# Designing a minibinder against a Kwoniella Myb-like protein

The starting design is a 93-residue minibinder that rests its third and fourth helices against the target, a Myb-like domain-containing protein from Kwoniella. Nothing here is measured: all structures and outcomes are computed predictions.

Target sequence: MKRSLSDSPTPPPSTPKKSKAKNSAAQPATPTTTGSTWTNERKAVLARICIETAYKNMDWDKLAAETGMTEAQCKNQLTPGRNNLRKTVLDLFGK

Starting design: SLKGKFDPEIREALKEIAEAIAKNGPNYVISQADLDELYDLAKKRMPNDEKIVRDFVLVVRDDRDEMFEKLAAGMSPKAVAEEQIDYFVEIMQ

Predicted complex (target, then binder):
């Protein structure tokens, strides 16, 4: 008689505990606990801002000395809108 | 201003380099003779600015692929040369 075991319908949504939900409970509350994750789009934004900030504040003499290239060659690699190192790095994150 | 120092002889020599890139296709390597001529013309106009002259020629050499892409997209060699000079002046400021 019985189908109790197999119709033990109850288990587990324990899966949901996967939850992220758990994580939420154990740490600062949602939505902060369920906040954003590192997507490729967000990594691309981070990398772009890093490159832009570095360009604005670059010690060009030091960069040129360490690479063995001229300042102009270094600037050319980091300028937006060209087929250069900047483009190569940002393309790693796709479009 | 730096832009004004790039006189018609320099602009013509760079236009001729762009013409050679367009004629010889995607694998063309700019000849050292053409780079040396560009250097000599720029040095003549800017005799006290050797760093600028050397940087200009090296950026032109490094930008062969960039210039080819613009030529393949339909820009004239003259327009590519003018844009390359304007770009160089911009990054040197």
């Amino acid at each position: 008689m019985k189908r109790s075991l197999s119709d033990s319908p109850t288990p587990p949504p324990s899966t949901p505990k996967k939850s992220k939900a758990k994580n939420s409970a154990a740490q600062p509350a949602t939505p902060t606990t369920t906040g954003s994750t590192w997507t490729n789009e967000r990594k691309a934004v981070l990398a772009r801002i890093c490159i832009e900030t570095a360009y604005k504040n670059m010690d060009w003499d030091k960069l040129a000395a360490e690479t063995g290239m001229t300042e102009a060659q270094c600037k050319n690699q980091l300028t937006p809108g060209r087929n250069n190192l900047r483009k190569t790095v940002l393309d790693l994150f796709g479009k | 201003s730096l832009k004004g120092k790039f006189d018609p002889e320099i602009r013509e020599a760079l236009k001729e380099i762009a013409e050679a890139i367009a004629k010889n296709g995607p694998n063309y390597v700019i000849s050292q003779a053409d780079l040396d001529e560009l250097y000599d013309l720029a040095k003549k106009r800017m005799p006290n600015d050797e760093k600028i002259v050397r940087d200009f020629v090296l950026v032109v050499r490094d930008d062969r692929d960039e210039m080819f892409e613009k030529l393949a997209a339909g820009m004239s060699p003259k327009a590519v040369a003018e844009e390359q000079i304007d770009y160089f002046v911009e990054i040197m400021q």

Along binder helix 3, Asp55, Leu58, Val59 and Asp62 meet the target's Thr70, Ala72 and Gln73, while Asp63, Glu66 and Glu69 reach its Asn76 and the loop carrying Arg82 and Asn83. Helix 4 adds Gln84, Tyr87 and Ile91. Each step makes replacements in the template, meaning the best design so far.

## The binder's tail and the two contact helices

Step 1 changes glutamine 93 to serine at the binder's C-terminus, which has no lasting contact with the target. The variant is predicted to bind about as well as the template and is not kept. Serine makes no lasting contact either, which probably explains the tie.

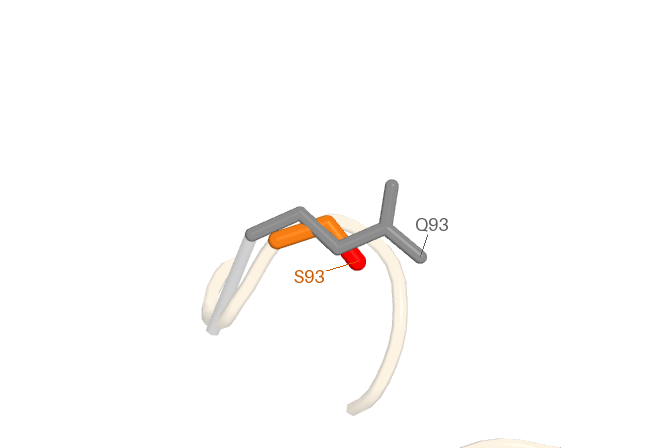
Glutamine 93 to serine, with no target residue near enough to draw; close-ups show the old side chain in gray, the new in orange and target residues in blue. Each close-up shows one of several predicted models, with close polar atoms joined by dashes; a bond that most other predictions lack is treated as absent in the text.

Step 2 changes glutamine 84 to glutamate, where the glutamine hydrogen-bonds to target Arg82. The predicted effect on binding is favorable, and the variant becomes the template. Glu84 forms a salt bridge with Arg82, so the gain likely comes from adding a complementary charge with little change in shape.

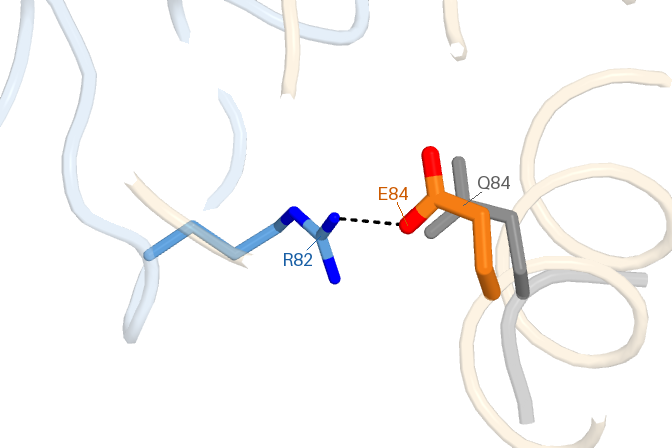
Glutamine 84 to glutamate, beside target Arg82.

Step 3 changes leucine 58 to asparagine, where the leucine lies against target Gln73. Affinity is expected to fall sharply, so the template stays. No reliable bound arrangement emerges; a polar amide may be a poor substitute for leucine's nonpolar surface.

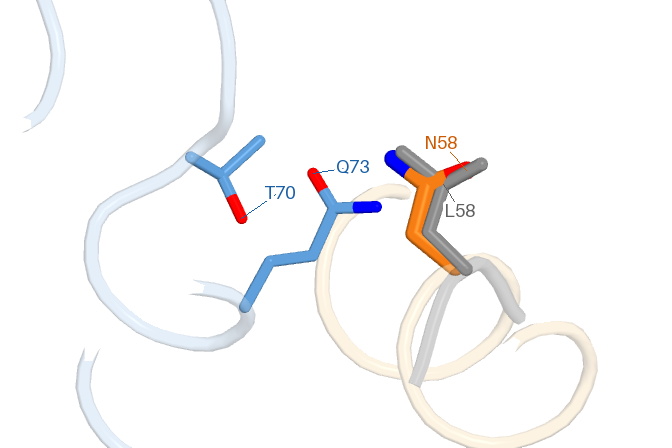
Leucine 58 to asparagine, with target Thr70 and Gln73.

Step 4 changes tyrosine 87 to leucine. The tyrosine rests on target Asn76, Thr79 and Arg82 and hydrogen-bonds to the first two. The variant is modelled as a far worse binder and is dropped. Its placement becomes uncertain, plausibly because leucine cannot cover the same patch as a flat ring.

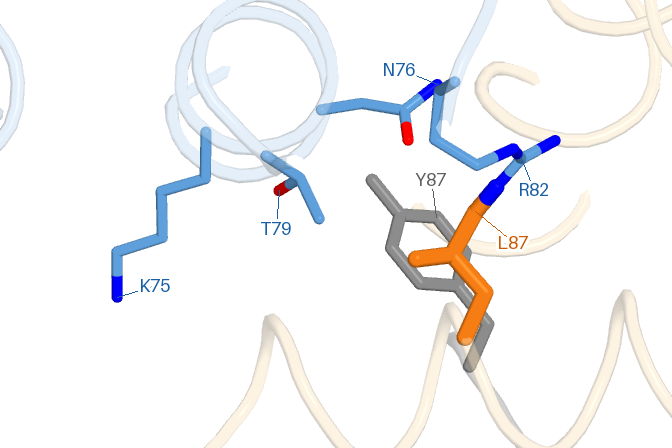
Tyrosine 87 to leucine, with target Lys75, Asn76, Thr79 and Arg82.

Step 5 combines aspartate 55 to isoleucine, glutamate 66 to lysine, glutamate 69 to arginine and isoleucine 91 to alanine. On the target, Asp55 touches Thr70 and Ala72, Glu66 touches Arg82, both glutamates hydrogen-bond to Asn83, and Ile91 meets Lys75. The computed effect on binding is strongly unfavorable, and the set is discarded. There is no dependable model of the complex. New positive charges near Arg82 may hurt, but no single replacement can be blamed.

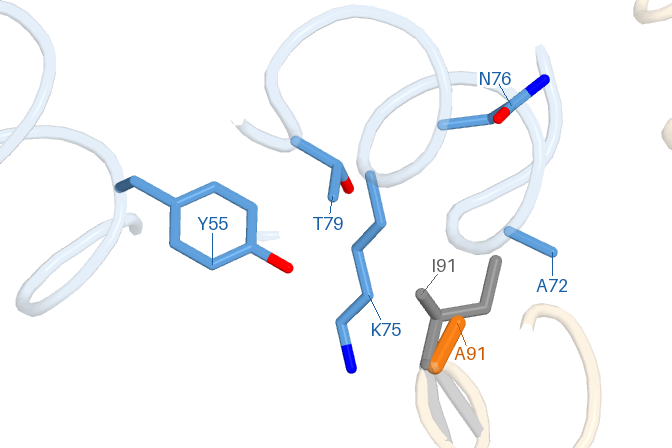
Isoleucine 91 to alanine, overlaid on the earlier pose near target Ala72, Lys75 and Asn76.

Step 6 changes isoleucine 91 to aspartate. The isoleucine leans on target Lys75 and makes a backbone hydrogen bond to it. Predicted affinity drops steeply, so the template stands. The binder finds no convincing position, suggesting that nonpolar packing matters more here than an opposite charge near the lysine.

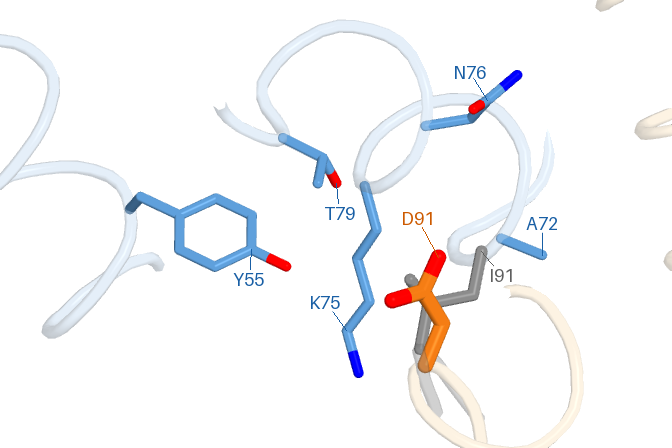
Isoleucine 91 to aspartate, overlaid on the earlier pose near target Ala72, Lys75 and Asn76.

Step 7 changes tyrosine 87 to phenylalanine, removing the hydroxyl from the ring that meets target Asn76, Thr79 and Arg82. The variant is predicted to be about as good a binder as the template, which keeps tyrosine. Phe87 loses the hydrogen bonds but preserves the packing, and binder Val59 gains contact with target Gln73. Given the leucine result, the ring seems to matter more than the hydroxyl.

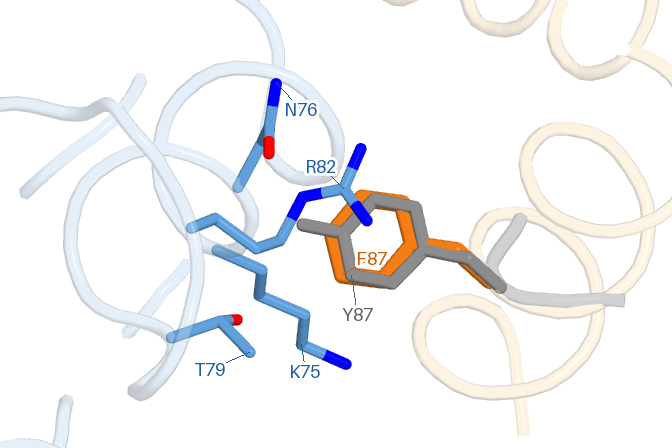
Tyrosine 87 to phenylalanine, with target Lys75, Asn76, Thr79 and Arg82.

Step 8 combines aspartate 55 to glutamate, valine 59 to phenylalanine, glutamate 66 to aspartate and glutamate 69 to alanine. The first two original residues cover target Thr70, Ala72 and Asn76, and the others Arg82 and Asn83. The predicted effect on binding is very unfavorable, and none is kept. The complex is poorly defined. Crowding by Phe59 is one possible cause among several.

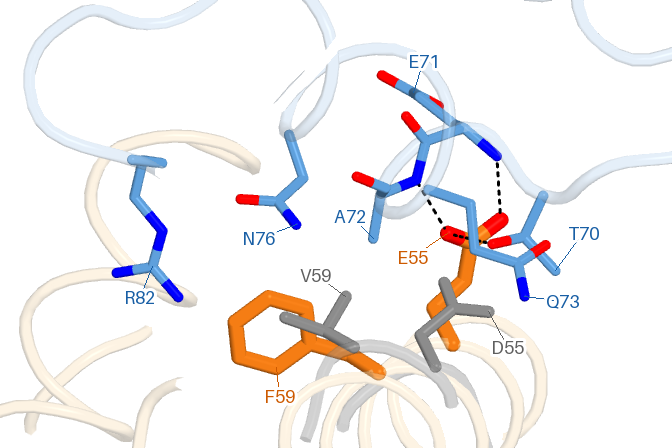
Aspartate 55 to glutamate and valine 59 to phenylalanine, near target Thr70, Ala72, Gln73 and Asn76.

## Around target Arg82 and Lys75, and away from the interface

Step 9 changes lysine 70 to histidine, where the lysine sits near the similarly charged target Arg82. Affinity is expected to decrease, so lysine stays. His70 has no persistent target contact. Removing a repulsion would ordinarily help, and the contacts do not explain the loss.

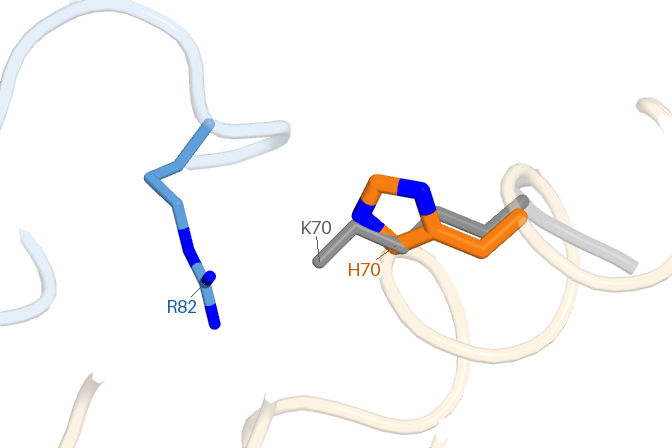
Lysine 70 to histidine, near target Arg82.

Step 10 combines leucine 58 to isoleucine, glutamate 84 to alanine, tyrosine 87 to leucine and glutamine 93 to methionine. The originals respectively meet target Gln73, pair with Arg82, cover the patch around Asn76 and graze Lys75. The variant is modelled as a much worse binder and is set aside. No clear binding mode remains. Leu87 is damaging alone, and losing the salt bridge may add to that.

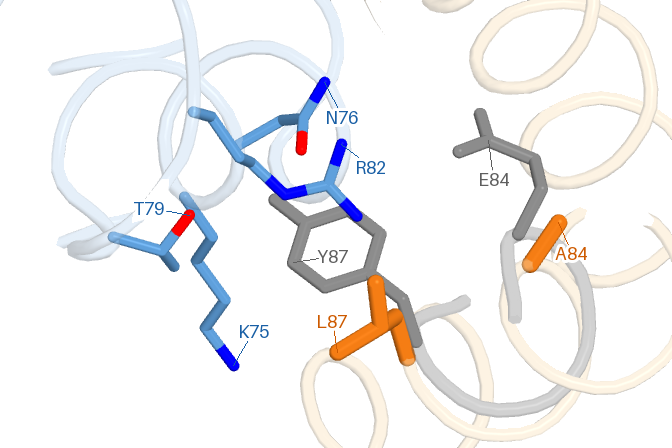
Tyrosine 87 to leucine and glutamate 84 to alanine, with target Lys75, Asn76, Thr79 and Arg82.

Step 11 changes isoleucine 91 to leucine, at the contact with target Lys75. The computed effect on binding is favorable, making this the template. Leu91 lacks the backbone hydrogen bond but nestles against target Ala72, Lys75 and Asn76. Moving the side chain's branch one carbon outward probably improves its fit to the target helix.

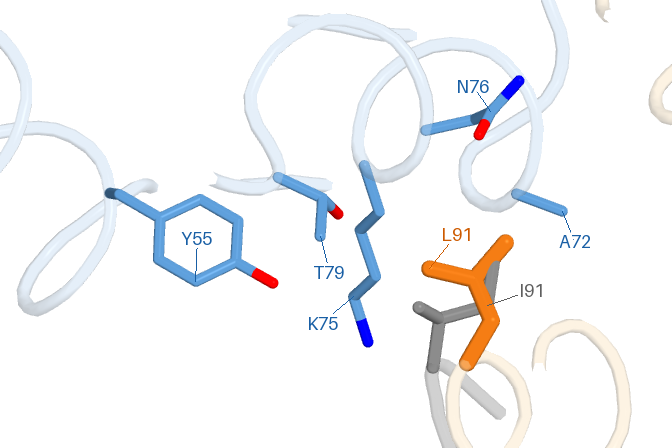
Isoleucine 91 to leucine, with target Tyr55, Ala72, Lys75, Asn76 and Thr79.

Step 12 changes aspartate 40 to alanine on binder helix 2, outside the interface. Predicted affinity stays about level, and the template is unchanged. Alanine does not engage the target either, consistent with the tie.

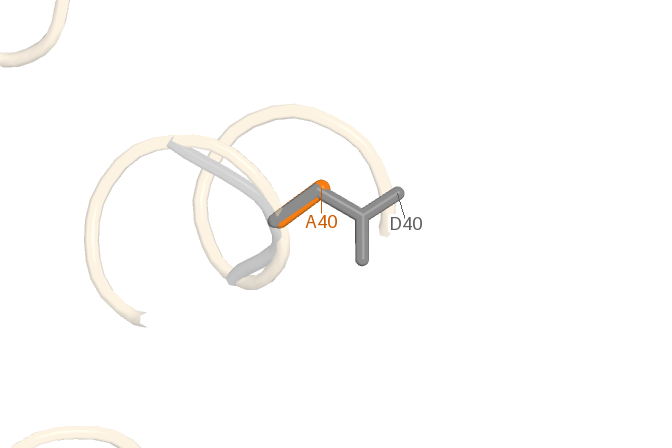
Aspartate 40 to alanine, with no target residue near enough to draw.

Step 13 combines asparagine 24 to glycine, aspartate 63 to asparagine, arginine 64 to glutamine and glutamate 66 to tyrosine. In the template, Asp63 and Glu66 both form salt bridges with target Arg82, and they hydrogen-bond to its Asn76 and Asn83 backbone respectively. The other two have no stable target contact. The variant is predicted to be a better binder and becomes the template.

Asn63 now hydrogen-bonds to target Asn76 and Arg82, and both it and Tyr66 lie against that arginine, while Gly24 and Gln64 remain out of contact. Binder Glu69 gains a hydrogen bond to target Asn83, Lys70 is no longer close to Arg82, and Tyr87 loses its packing on Thr79. Enclosing the arginine may be worth more than extra salt bridges, though the credit belongs to the whole set.

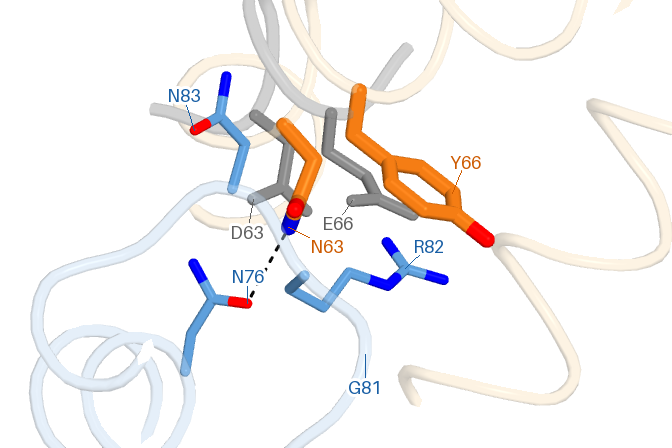
Aspartate 63 to asparagine and glutamate 66 to tyrosine, with target Asn76, Gly81, Arg82 and Asn83.

## The target helix and its adjoining loop

Step 14 changes methionine 92 to tyrosine, where the methionine just brushes target Ala72. The predicted effect on binding is unfavorable, so methionine remains. Tyr92 only grazes target Lys75, and such faint contacts offer no clear explanation.

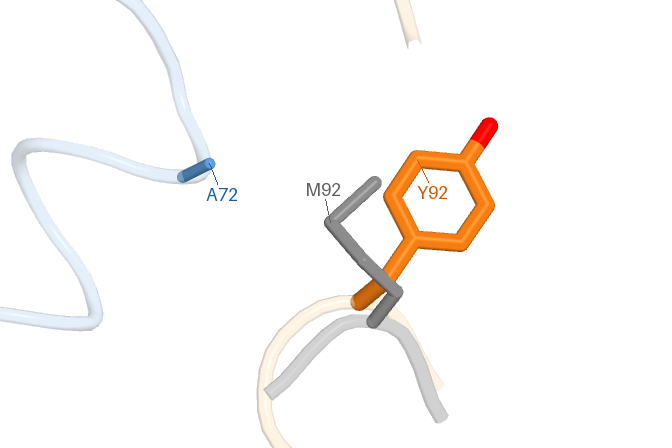
Methionine 92 to tyrosine, near target Ala72.

Step 15 changes leucine 91 to aspartate, on the patch formed by target Ala72, Lys75 and Asn76. Affinity is expected to decrease greatly, and leucine is retained. As in step 6, the binder cannot be placed reliably, probably because a short, charged side chain loses the packing and is costly to bury.

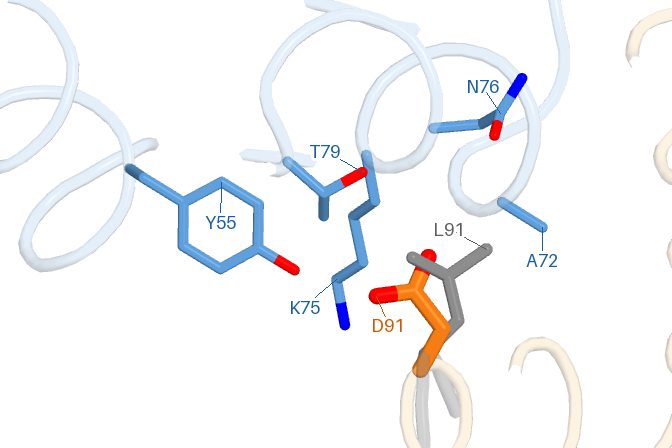
Leucine 91 to aspartate, overlaid on the earlier pose near target Ala72, Lys75 and Asn76.

Step 16 combines leucine 58 to asparagine, aspartate 62 to methionine, glutamate 83 to leucine and leucine 91 to isoleucine. Leu58 rests on target Gln73, Asp62 hydrogen-bonds to it, Glu83 skims Arg82, and Leu91 covers the Lys75 patch. The variant is modelled as a far worse binder and is dropped.

Asn58 and Met62 make only glancing contacts, Leu83 makes no steady one, and Ile91 holds only target Lys75. Binder Asp65, Tyr66 and Tyr87 gain contacts, but Val59 leaves target Ala72 and Asn63 loses its hydrogen bond to Arg82. Steps 3 and 11 suggest that positions 58 and 91 both contribute to the decline.

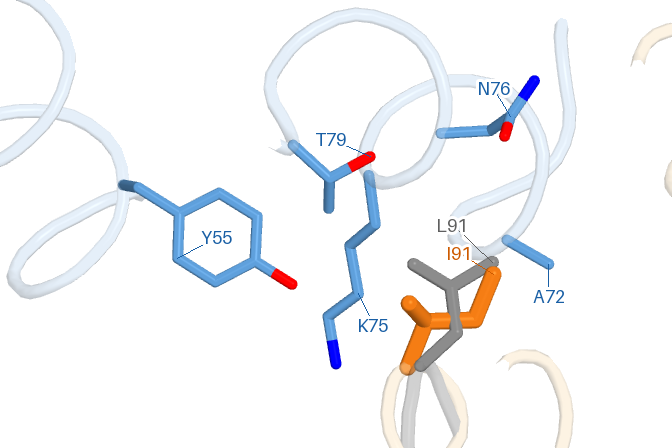
Leucine 91 to isoleucine, with the old binder overlaid on the new pose near target Ala72, Lys75 and Asn76.

Step 17 combines asparagine 63 to glutamine, glutamate 84 to glutamine, tyrosine 87 to tryptophan and leucine 91 to phenylalanine. The first three originals touch target Arg82, and all but Glu84 touch Asn76. The computed effect on binding is highly unfavorable, so the template holds. No trustworthy complex results. Larger side chains may crowd Asn76 while the charge pairing is lost, but these effects cannot be separated.

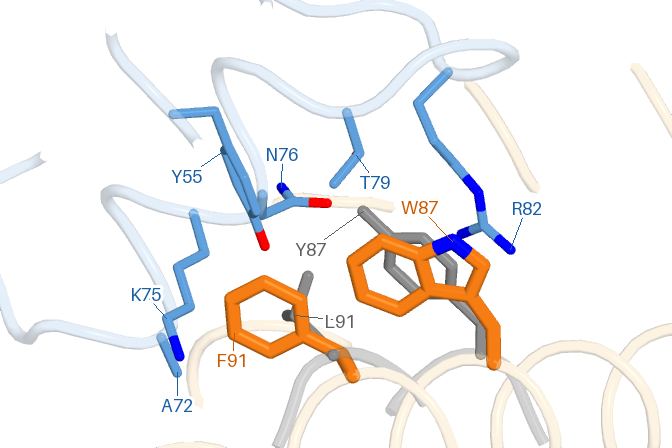
Leucine 91 to phenylalanine and tyrosine 87 to tryptophan, overlaid on the earlier pose near target Lys75, Asn76, Thr79 and Arg82.

Step 18 changes tyrosine 66 to asparagine, where the ring lies against target Arg82. Predicted affinity falls by a wide margin, and tyrosine stays. Asn66 touches target Arg82 and Asn83 and hydrogen-bonds to the latter's backbone, but binder Asn63 loses its bond to Arg82. In this template, the ring may hold the arginine in place for its other partners.

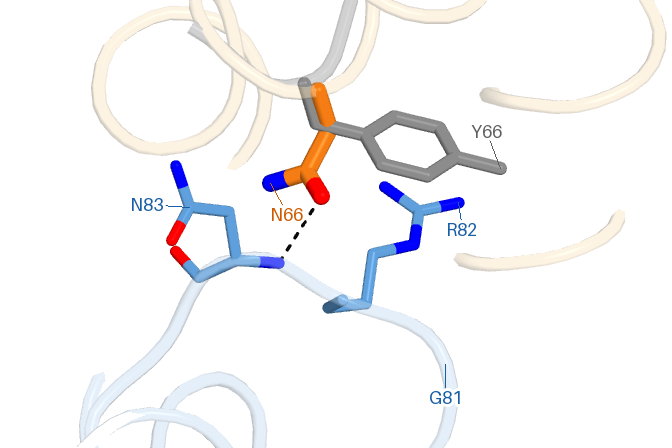
Tyrosine 66 to asparagine, with target Gly81, Arg82 and Asn83.

Step 19 changes leucine 58 to serine, at the contact with target Gln73. The variant is predicted to be a much worse binder and is not kept. Ser58 still touches Gln73, and binder Leu91 gains a backbone hydrogen bond to target Lys75, so the contacts alone do not explain the drop. As with asparagine, lost nonpolar bulk is a plausible cause.

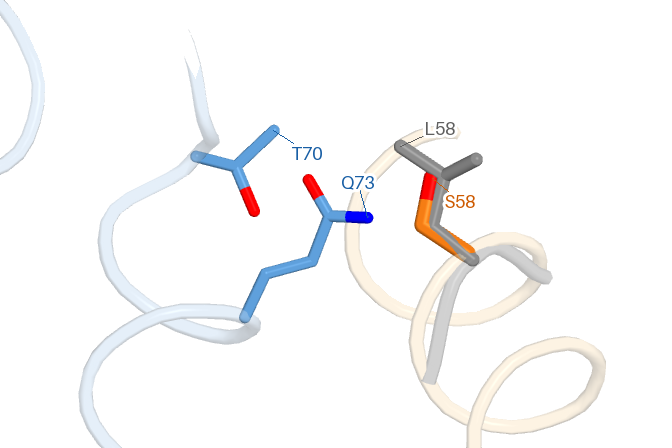
Leucine 58 to serine, with target Thr70 and Gln73.

## The whole interface

The best design is the template from step 13, which carries Gly24, Asn63, Gln64, Tyr66, Glu84 and Leu91. It is predicted to bind far better than the starting design, with a confidently modelled interface.

Final design: SLKGKFDPEIREALKEIAEAIAKGGPNYVISQADLDELYDLAKKRMPNDEKIVRDFVLVVRDNQDYMFEKLAAGMSPKAVAEEEIDYFVELMQ

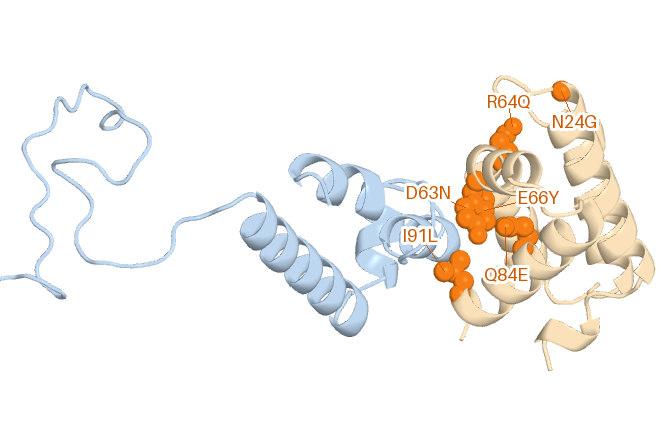
The final complex, with the target in pale blue, the binder in pale orange and side chains that differ from the start as orange spheres.

The predictions favor a binder that surrounds target Arg82 with varied partners: a negative charge at 84, tyrosine at 66 with a hydrogen-bonding neighbor at 63, and a tyrosine or phenylalanine ring at 87. Against the target helix, they favor leucine at binder positions 58 and 91, and at 91 even isoleucine does less well. Binder Asp55, Val59, Asp62 and Glu69 complete the interface, though none is tested alone.

The predictions argue against small polar side chains at 58, aspartate at 91, leucine at 87 and asparagine at 66, and less strongly against histidine at 70 and tyrosine at 92. Overall, they favor close packing and one well-placed salt bridge over simply adding polar contacts.